# Reading a Binder Interface, Change by Change

The target is a DUF402 domain-containing protein from a Chloroflexota bacterium; DUF marks a domain of unknown function. The chain modelled here may be only one domain of it.

Target sequence: MMKKIRNEMKSIDVIKLDHEGRETFRYQGQVLKQDQDKLVLEAYFGFEEVVVEDLIIIKGDRFVERFYSDRWYNIFEIHAGEDDQLKGWYCNIGHPAVFENGSVSYRDLALDLLVYPDGRQVVLDEDEFATLDVSEEIKQQARQGLRELQTYIERIRKDLS

The site lies mostly on the target's strands. Greasy and aromatic residues (Phe25, Phe45, Phe47, Val50, Val52, Phe63, Tyr90) sit beside acidic ones (Glu48, Glu49, Asp112, Asp125, Glu128), with Lys16 nearby.

The binder is a small helical protein of 74 residues.

Starting binder: NEIMEVIDKLFKASKDPDFRKQLSRIIYLIMFKGEIDDKKIEIAEKLLKKYSGNPEVRRLLIQLIELMKEKKNR

The two are predicted to dock like this:
Amino acid sequence: MMKKIRNEMKSIDVIKLDHEGRETFRYQGQVLKQDQDKLVLEAYFGFEEVVVEDLIIIKGDRFVERFYSDRWYNIFEIHAGEDDQLKGWYCNIGHPAVFENGSVSYRDLALDLLVYPDGRQVVLDEDEFATLDVSEEIKQQARQGLRELQTYIERIRKDLS
Amino acid sequence: NEIMEVIDKLFKASKDPDFRKQLSRIIYLIMFKGEIDDKKIEIAEKLLKKYSGNPEVRRLLIQLIELMKEKKNR
């Protein structure tokens, strides 16, 4: 007898932290791939609807989430639950992810990047980021991370097309 | 999750596009944007004031705001 879950994916807790390291949200995903400094997992959107600029996310949409222990961002690739068509990418700027037994955590820094399938990019919450109570060194790491993400995500986008 | 259940009921209670857009913003703030704080609760309270004329929406928003306050206090 074959157990689909046992043979295909492992469950992992995803723990979002604020800039002070306090847990703000957690959910479970299924591990798709894990390397030394990269984790790819899958999760499904559980709320009725969220609208972020021109991106509409609804219950059942599939998130493919990429976390990095050596980069100041993560990447959430969003597919329609109905037909798996690409909707876009929502990317958090934050401290590099921490991988532990059964969990991945990251400290969010308010700044986000939204990328549409046609390559249009929108930087979100710059005003919240500007007033965030963290050191200037951390803010500069976050800005550098955003610049690196803006370049890297274009490679990901072109590889899917 | 009690907050998620109340939000789902709110979506069913009103099909007003402006209301649903603002409600979606609250979900975005809870799920994507860190800890529930006074500014996020204030956004929900403004929504309550604007839509208090619909009794079901009013009742559910009061419930939502109380749940948000409870989570803020841990």

Structures and outcomes alike are computed, not measured: each effect comes from comparing a structure prediction model's interface scores between two designs. The starting binder has no pose that can be trusted, so its contacts can't be read. Each step changes the incumbent, the best design so far.

## Step 1: Ile27 to Tyr, Gly34 to Phe

Q: Could changing isoleucine 27 to tyrosine and glycine 34 to phenylalanine give the binder a tighter predicted hold on the target?

A: No, a looser hold is predicted, and the incumbent stays. Position 27 is in the binder's helix 2 and position 34 in the loop after it. Neither design has a reliable pose, so no contact explains the drop.

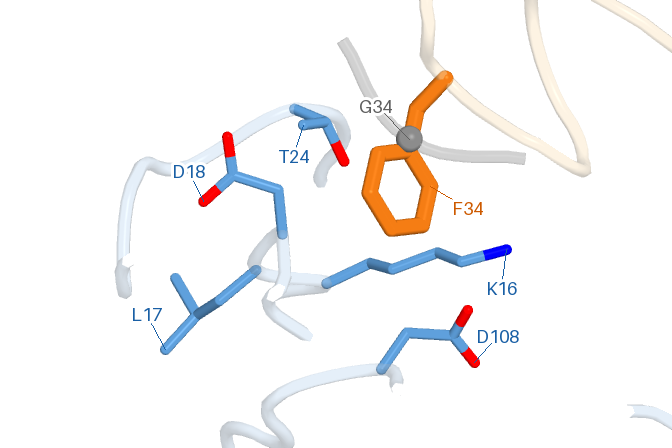
Glycine 34 to phenylalanine, old side chain gray and new one orange, with the target's Lys16, Leu17, Asp18, Thr24 and Asp108 in blue. Dashes in these pictures mark polar contacts in a single prediction; only those that persist from model to model count as bonds in the text.

## Step 2: Lys21 to Tyr, Asp37 to Lys

Q: Real talk, is changing lysine 21 to tyrosine and aspartate 37 to lysine bad news for predicted binding?

A: No, good news: binding is predicted to rise, and both changes carry forward. Tyr21 is in helix 2 and Lys37 in the following loop. The binder now has a readable pose, yet neither new side chain holds a steady contact with the target, so the contacts don't explain the gain.

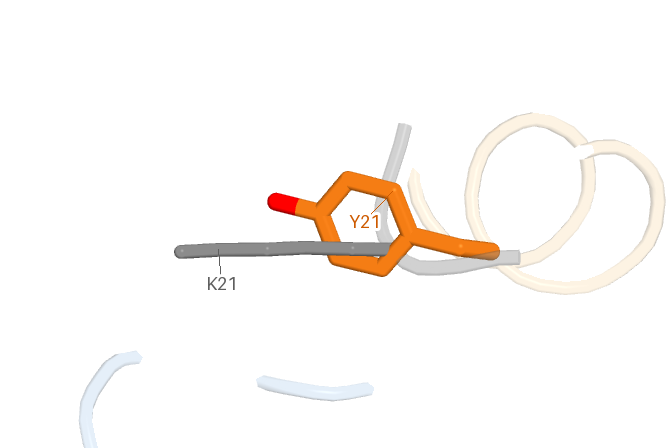
Lysine 21 to tyrosine, with no target residue close enough to be drawn.

## Step 3: Tyr28 to Leu, Gly34 to Arg

Q: How is the predicted thermodynamic favourability of binding affected by changing tyrosine 28 to leucine and glycine 34 to arginine?

A: It goes down, and the incumbent stays. In helix 2, the incumbent's Tyr28 rests against the target's Val50, Val52 and Tyr90, while Gly34 only grazes Lys16 and Thr24. The variant has no reliable pose. Leucine is greasy but not aromatic, which may suit a spot beside Tyr90 less well, though the arginine could share the blame.

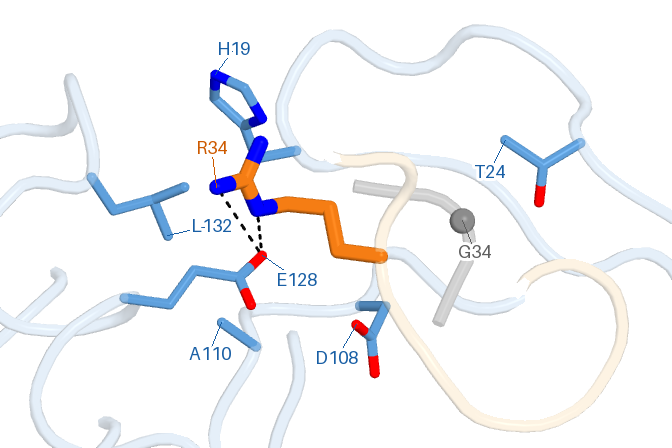
Glycine 34 to arginine, with the target's His19, Thr24, Asp108, Ala110, Glu128 and Leu132.

## Step 4: Asn1 to Ser, Tyr28 to Trp

Q: Is it true that changing asparagine 1 to serine and tyrosine 28 to tryptophan would leave predicted binding to the target unaffected?

A: No, binding is predicted to drop, and the incumbent stays. Residue 1, in the leading loop, touches nothing steadily before or after. Trp28 keeps Val52 and gains a hydrogen bond to the target's Tyr90, but loses its packing against Val50 and Tyr90. Elsewhere, Phe32 gains Phe45, and Glu35 moves off Asp18. Tryptophan's extra bulk may fit this patch poorly.

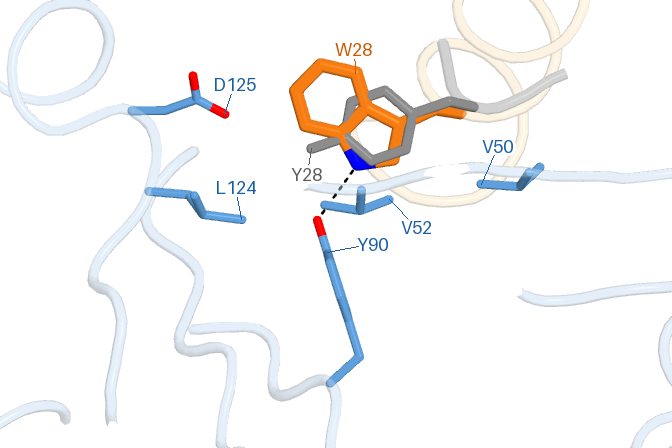
Tyrosine 28 to tryptophan, with the target's Val50, Val52, Tyr90, Leu124 and Asp125.

## Step 5: Ile27 to Met, Glu35 to Lys

Q: Does changing isoleucine 27 to methionine and glutamate 35 to lysine strengthen or weaken the predicted complex with the target?

A: Strengthens it, by a large predicted margin, and both changes carry forward. Met27 keeps isoleucine's contacts with the target's Phe47 and Val50. In the loop, Glu35 had hydrogen bonds to His19 and its backbone, but sat near two acids, Asp18 and Glu128. Lys35 makes no steady contact; it may help simply by ending that repulsion. Elsewhere, Arg20 gains a salt bridge with Glu49, and Ser24 gains a hydrogen bond to Glu49 and a backbone pairing with Val51. Asp8 loses its salt bridge with Lys59, and Tyr28 its contact with Val50.

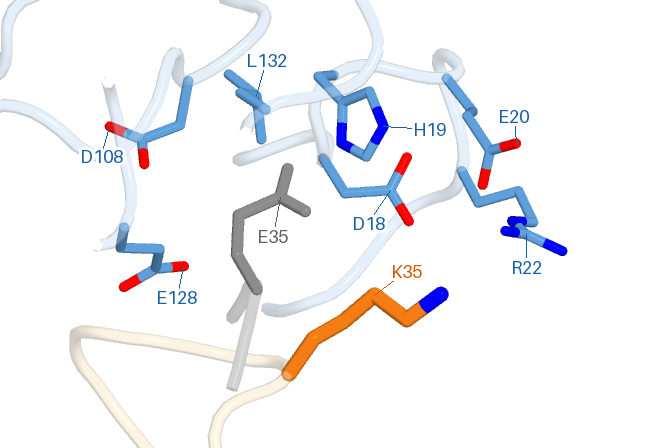
Glutamate 35 to lysine, with the target's Asp18, His19, Glu20, Arg22, Asp108, Glu128 and Leu132.

## Step 6: Arg20 to Tyr, Ser24 to Leu

Q: Is the predicted interaction with the target likely to be reinforced by changing arginine 20 to tyrosine and serine 24 to leucine?

A: No, it is likely undermined, and heavily; the incumbent stays. Both residues are in helix 2. Arg20 forms salt bridges with the target's Glu48 and Glu49. Ser24 hydrogen-bonds to Glu49, pairs backbone to backbone with Val51, and touches Val50. The variant has no reliable pose. Tyrosine has no positive charge to offer the two glutamates, a likely part of the loss, but leucine 24 isn't ruled out.

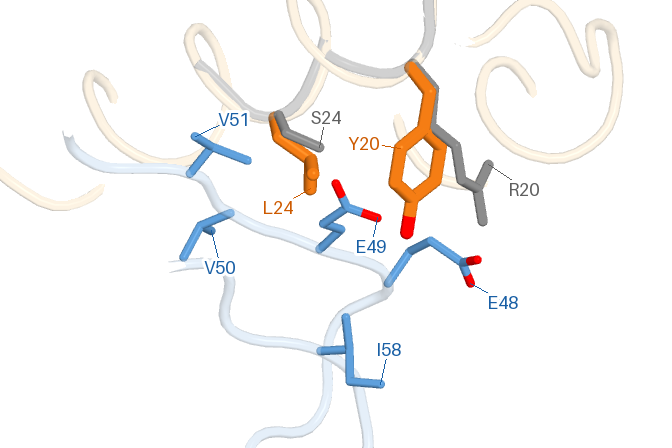
Serine 24 to leucine and arginine 20 to tyrosine, laid onto the earlier design's pose, with the target's Glu48, Glu49, Val50, Val51 and Ile58.

## Step 7: Met4 to Gln, Arg20 to Leu

Q: Could changing methionine 4 to glutamine and arginine 20 to leucine give the binder a tighter predicted hold?

A: No, a far looser hold is predicted, and the incumbent stays. Met4, in helix 1, lies against the target's Phe47; Arg20 bridges Glu48 and Glu49. The variant's pose can't be trusted. Both swaps look unfavorable, polar for greasy and neutral for charged, but the pair can't show which matters more.

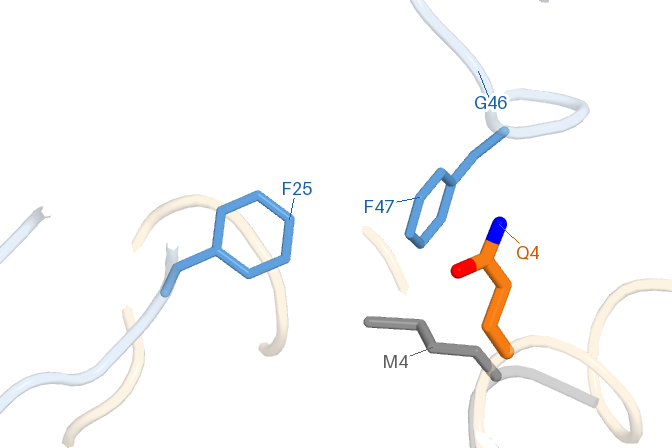
Methionine 4 to glutamine, with the target's Phe25, Gly46 and Phe47.

## Step 8: Phe11 to Leu, Ile36 to Leu

Q: Real talk, is changing phenylalanine 11 to leucine and isoleucine 36 to leucine bad news for predicted binding?

A: Yes, binding is predicted to suffer, and the incumbent stays. In helix 1, Phe11 covers the target's Glu48 and Glu49; Leu11 keeps only Glu48. In the loop, residue 36 loosens its touch on Glu128. Asp8 and Ser24 pick up some contacts, while Arg20 and Tyr21 lose packing and Ser24 loses its bond to Glu49. The smaller leucine 11 probably covers less surface.

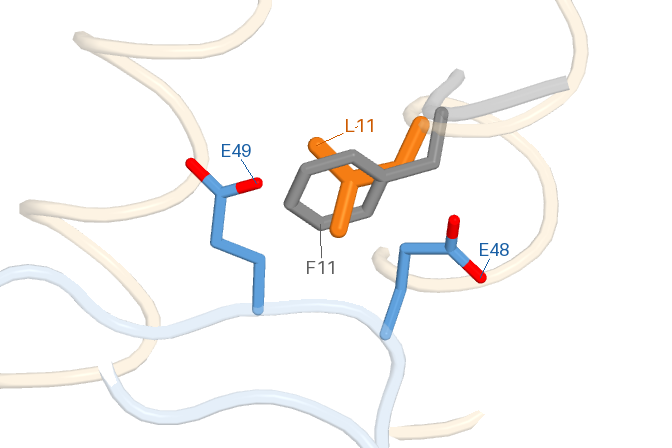
Phenylalanine 11 to leucine, with the target's Glu48 and Glu49.

## Step 9: Met27 to Phe, Phe32 to Arg

Q: How is the predicted thermodynamic favourability of binding affected by changing methionine 27 to phenylalanine and phenylalanine 32 to arginine?

A: It goes down sharply, and the incumbent stays. Both sit in helix 2. Met27 touches the target's Phe47 and Val50; Phe32 lies against Tyr90, and its backbone hydrogen-bonds to Lys16. No reliable pose remains. A charged arginine in place of an aromatic ring is a plausible cause, though the change at 27 came with it.

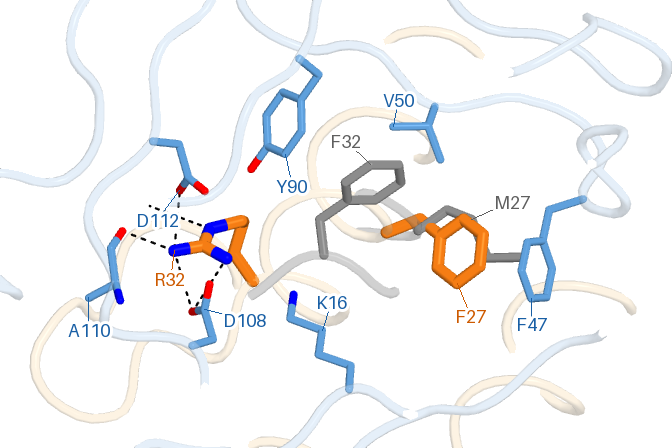
Phenylalanine 32 to arginine and methionine 27 to phenylalanine, with the target's Lys16, Phe47, Val50, Tyr90, Asp108, Ala110 and Asp112.

## Step 10: Arg25 to Trp, Met31 to Phe

Q: Is it true that changing arginine 25 to tryptophan and methionine 31 to phenylalanine would leave predicted binding unaffected?

A: No, binding is predicted to drop a long way, and the incumbent stays. In helix 2, Arg25 only brushes the target's Val51, while Met31 nestles among Phe25, Phe45 and Phe47. The variant has no dependable pose. Phenylalanine is greasy too, so polarity at 31 doesn't explain the loss, and the contacts don't settle it.

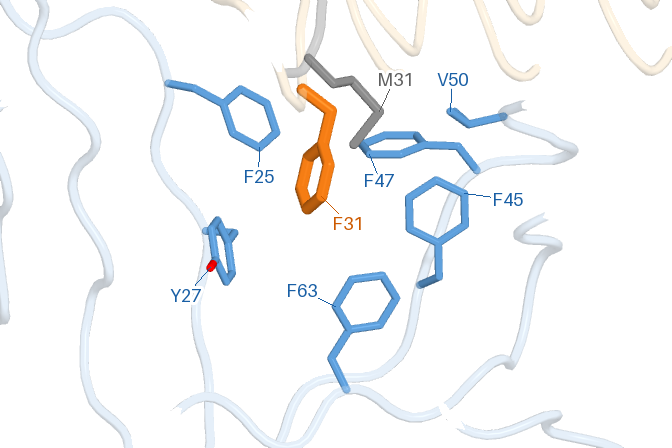
Methionine 31 to phenylalanine, with the target's Phe25, Tyr27, Phe45, Phe47, Val50 and Phe63.

## Step 11: Ser24 to Gly, Met31 to Ile

Q: Does changing serine 24 to glycine and methionine 31 to isoleucine strengthen or weaken the predicted complex?

A: Strengthens it, and both changes carry forward. Gly24 keeps the backbone pairing with the target's Val51 but gives up serine's contacts with Glu49 and Val50. Ile31 keeps Phe47 and drops Phe25 and Phe45. The gains come from neighbors: Tyr21 hydrogen-bonds to the backbone of Glu53, Arg25 settles on Val51, and Tyr28 regains Val50. Arg20 loses its packing on Glu48. Smaller glycine may let the helix sit closer.

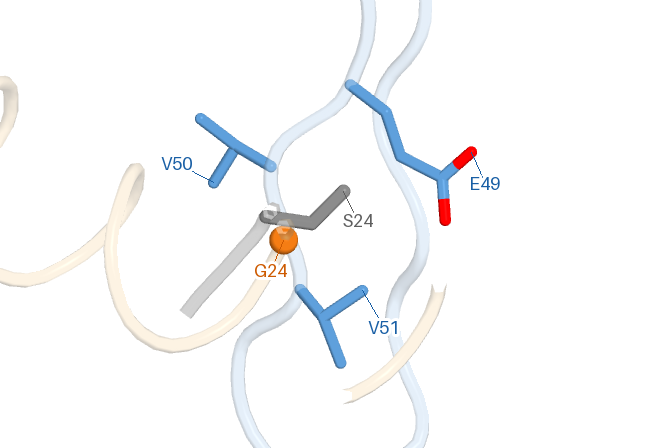
Serine 24 to glycine, with the target's Glu49, Val50 and Val51.

## Step 12: Asp8 to Glu, Lys46 to Asn

Q: Is the predicted interaction with the target likely to be reinforced by changing aspartate 8 to glutamate and lysine 46 to asparagine?

A: No, it is likely left as is, and the incumbent stays. Position 8 is in helix 1 and position 46 in helix 3; neither holds a steady contact with the target before or after. That fits the flat result. The one shift is Ile31 reaching Phe25.

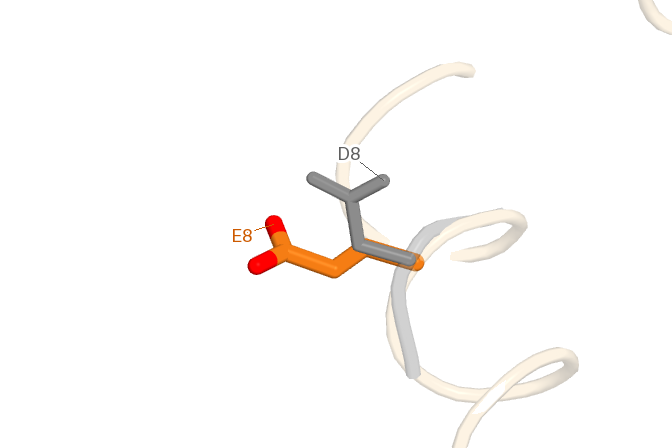
Aspartate 8 to glutamate, with no target residue close enough to be drawn.

## Step 13: Tyr28 to Arg, Phe32 to Pro

Q: Could changing tyrosine 28 to arginine and phenylalanine 32 to proline give the binder a tighter predicted hold?

A: No, a much looser hold is predicted, and the incumbent stays. Tyr28 packs against the target's Val50, Val52 and Tyr90 and hydrogen-bonds to Tyr90. Phe32 now fills a pocket of Phe45, Val50, Phe63 and Tyr90, with its backbone bonded to Lys16. The variant has no trustworthy pose. Losing two aromatic side chains from a greasy patch probably hurts, but the two losses can't be separated.

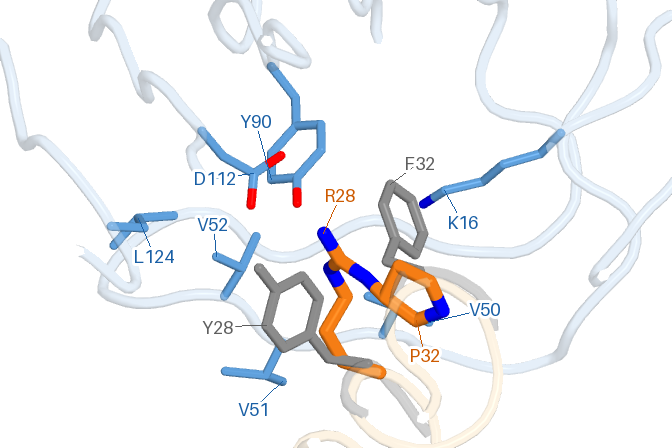
Tyrosine 28 to arginine and phenylalanine 32 to proline, laid onto the earlier design's pose, with the target's Lys16, Val50, Val51, Val52, Tyr90, Asp112 and Leu124.

## Step 14: Tyr28 to Phe, Lys35 to Thr

Q: Real talk, is changing tyrosine 28 to phenylalanine and lysine 35 to threonine bad news for predicted binding?

A: Yes, binding is predicted to suffer, and the incumbent stays. Phe28 keeps all the packing on the target's Val50, Val52 and Tyr90, but loses the hydrogen bond to Tyr90. Thr35 merely skims Glu128. The missing hydroxyl at 28 likely contributes, although the change at 35 may too.

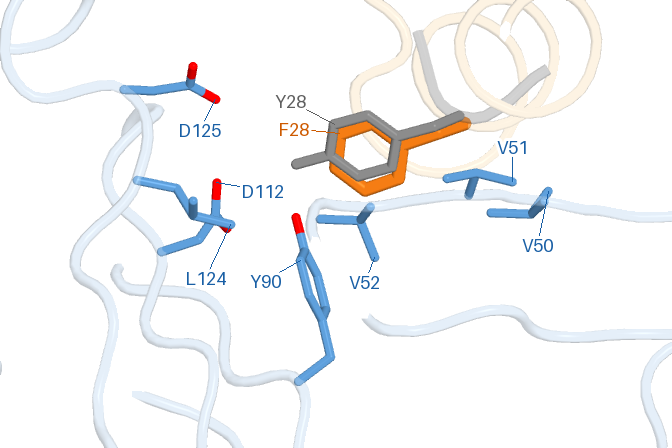
Tyrosine 28 to phenylalanine, with the target's Val50, Val51, Val52, Tyr90, Asp112, Leu124 and Asp125.

## Step 15: Gly24 to Ala, Phe32 to Tyr

Q: How is the predicted thermodynamic favourability of binding affected by changing glycine 24 to alanine and phenylalanine 32 to tyrosine?

A: It goes down, and the incumbent stays. Ala24 keeps the pairing with the target's Val51 and adds packing on Glu49, Val50 and Val51. Tyr32 keeps Tyr90 and the backbone bond to Lys16 but loses Phe45, Val50 and Phe63. Elsewhere, Ile31 gains Phe25, Arg20 loses its bridge to Glu49, and Tyr21 its bond to Glu53. Tyrosine's polar hydroxyl may sit badly in the greasy pocket.

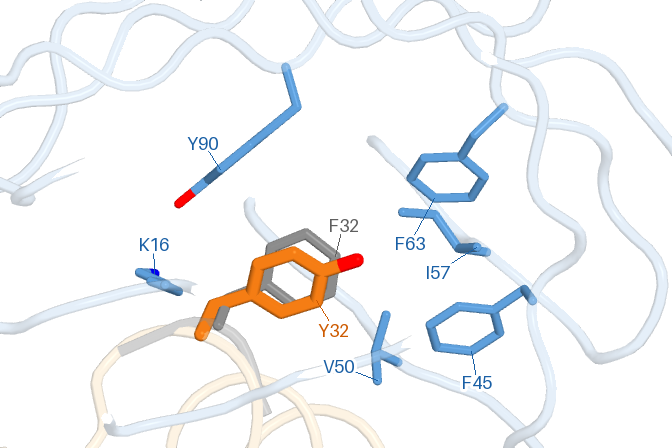
Phenylalanine 32 to tyrosine, with the target's Lys16, Phe45, Val50, Ile57, Phe63 and Tyr90.

## Step 16: Met27 to Trp, Lys35 to Tyr

Q: Is it true that changing methionine 27 to tryptophan and lysine 35 to tyrosine would leave predicted binding unaffected?

A: Yes, essentially unaffected, and the incumbent stays. Trp27 touches the same target residues as Met27, Phe47 and Val50. Residue 35 has no steady contact either way. Phe32 loses Val50, at no visible cost. Both side chains at 27 are large and greasy, which may be why the swap is tolerated.

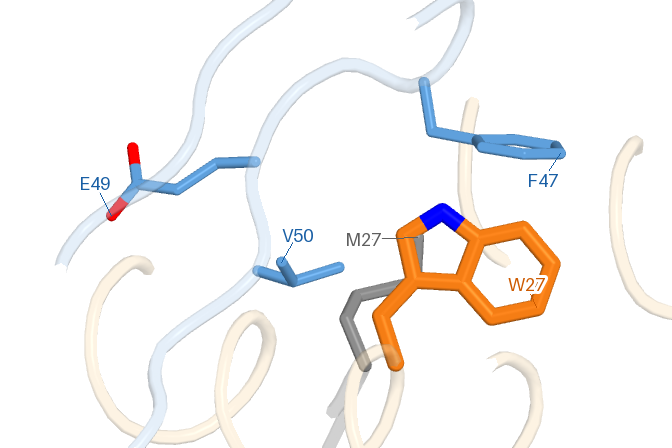
Methionine 27 to tryptophan, with the target's Phe47, Glu49 and Val50.

## Step 17: Phe11 to Tyr, Met27 to Val

Q: Does changing phenylalanine 11 to tyrosine and methionine 27 to valine strengthen or weaken the predicted complex?

A: Weakens it, and the incumbent stays. Tyr11 keeps the target's Glu48 and Glu49 and adds a hydrogen bond to the backbone of Glu49. Val27 keeps Val50 but loses Phe47, and Tyr28 also loses Val50. The smaller valine probably covers too little, outweighing the new bond.

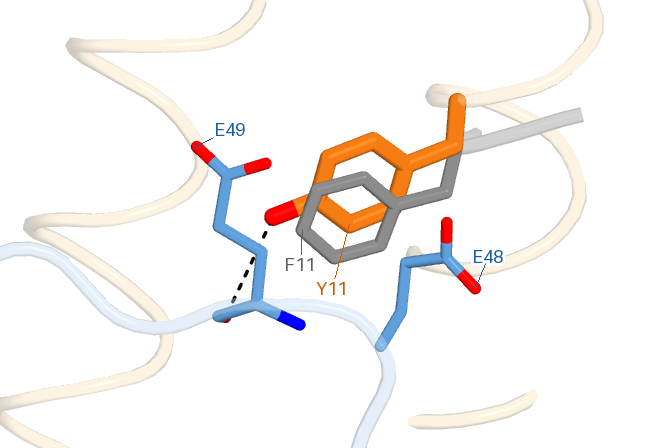
Phenylalanine 11 to tyrosine, with the target's Glu48 and Glu49.

## Step 18: Arg20 to Pro, Tyr28 to Met

Q: Is the predicted interaction with the target likely to be reinforced by changing arginine 20 to proline and tyrosine 28 to methionine?

A: No, it is likely undermined, and severely; the incumbent stays. Arg20's salt bridges with the target's Glu48 and Glu49 go, as do Tyr28's packing on Val50, Val52 and Tyr90 and its bond to Tyr90. No reliable pose remains. Proline carries no charge to answer the glutamates, a likely factor, but the two changes can't be told apart.

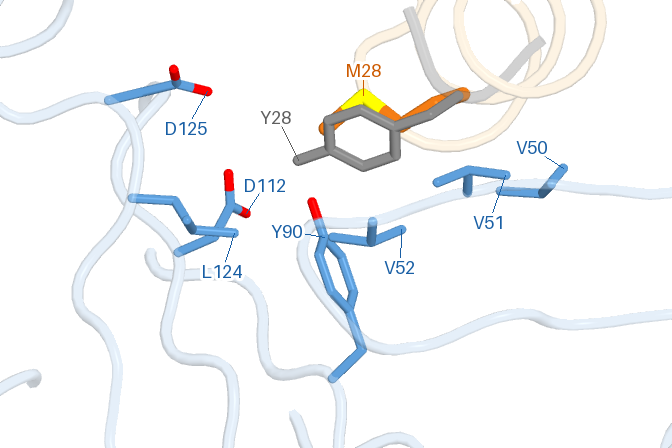
Tyrosine 28 to methionine, with the target's Val50, Val51, Val52, Tyr90, Asp112, Leu124 and Asp125.

## The design that stands at the end

The overall best is the incumbent from step 11, carrying Tyr21, Gly24, Met27, Ile31, Lys35 and Lys37. It is predicted to bind far better than the starting binder, through a pose the model now holds with confidence.

Final binder: NEIMEVIDKLFKASKDPDFRYQLGRIMYLIIFKGKIKDKKIEIAEKLLKKYSGNPEVRRLLIQLIELMKEKKNR

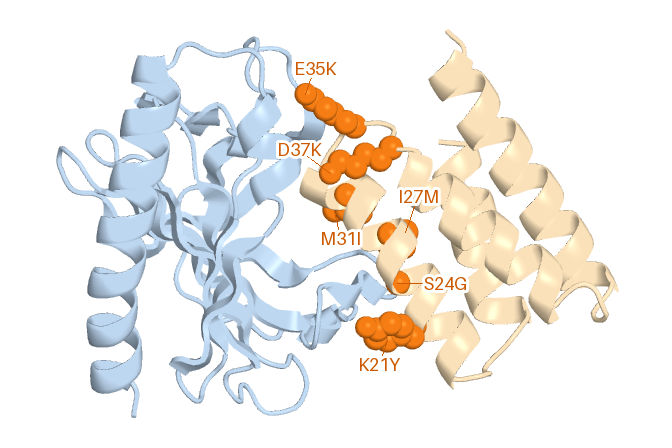
The whole final complex, target pale blue and binder pale orange, with the side chains that differ from the start as orange spheres.

## What this target wants from a binder

The predictions favor a helix 2 that meets the target's strands with a charged end and a greasy face. Every change was tried in a pair, so these lessons are leanings.

Position 20 wants a positive charge facing Glu48 and Glu49: tyrosine, leucine and proline all came with large predicted losses. Position 28 favors tyrosine, which combines packing with a hydrogen bond to Tyr90; leucine, tryptophan, arginine, phenylalanine and methionine all sat in losing pairs. Position 32 favors phenylalanine in its greasy pocket, over arginine, proline or tyrosine.

Position 27 suits a large greasy side chain, methionine or tryptophan, though phenylalanine appeared in a losing pair. Position 31 favors isoleucine against Phe47. Position 24 favors glycine, next to the backbone pairing with Val51. In helix 1, Met4 and Phe11 add cover over Phe47 and the glutamates. Lys33, never varied, bridges Asp112 and Asp125 and looks worth keeping.

What to avoid is acid at position 35, near Asp18 and Glu128, and loss of the charge at 20 or the aromatic rings at 28 and 32. Whether any of these designs really binds remains unknown.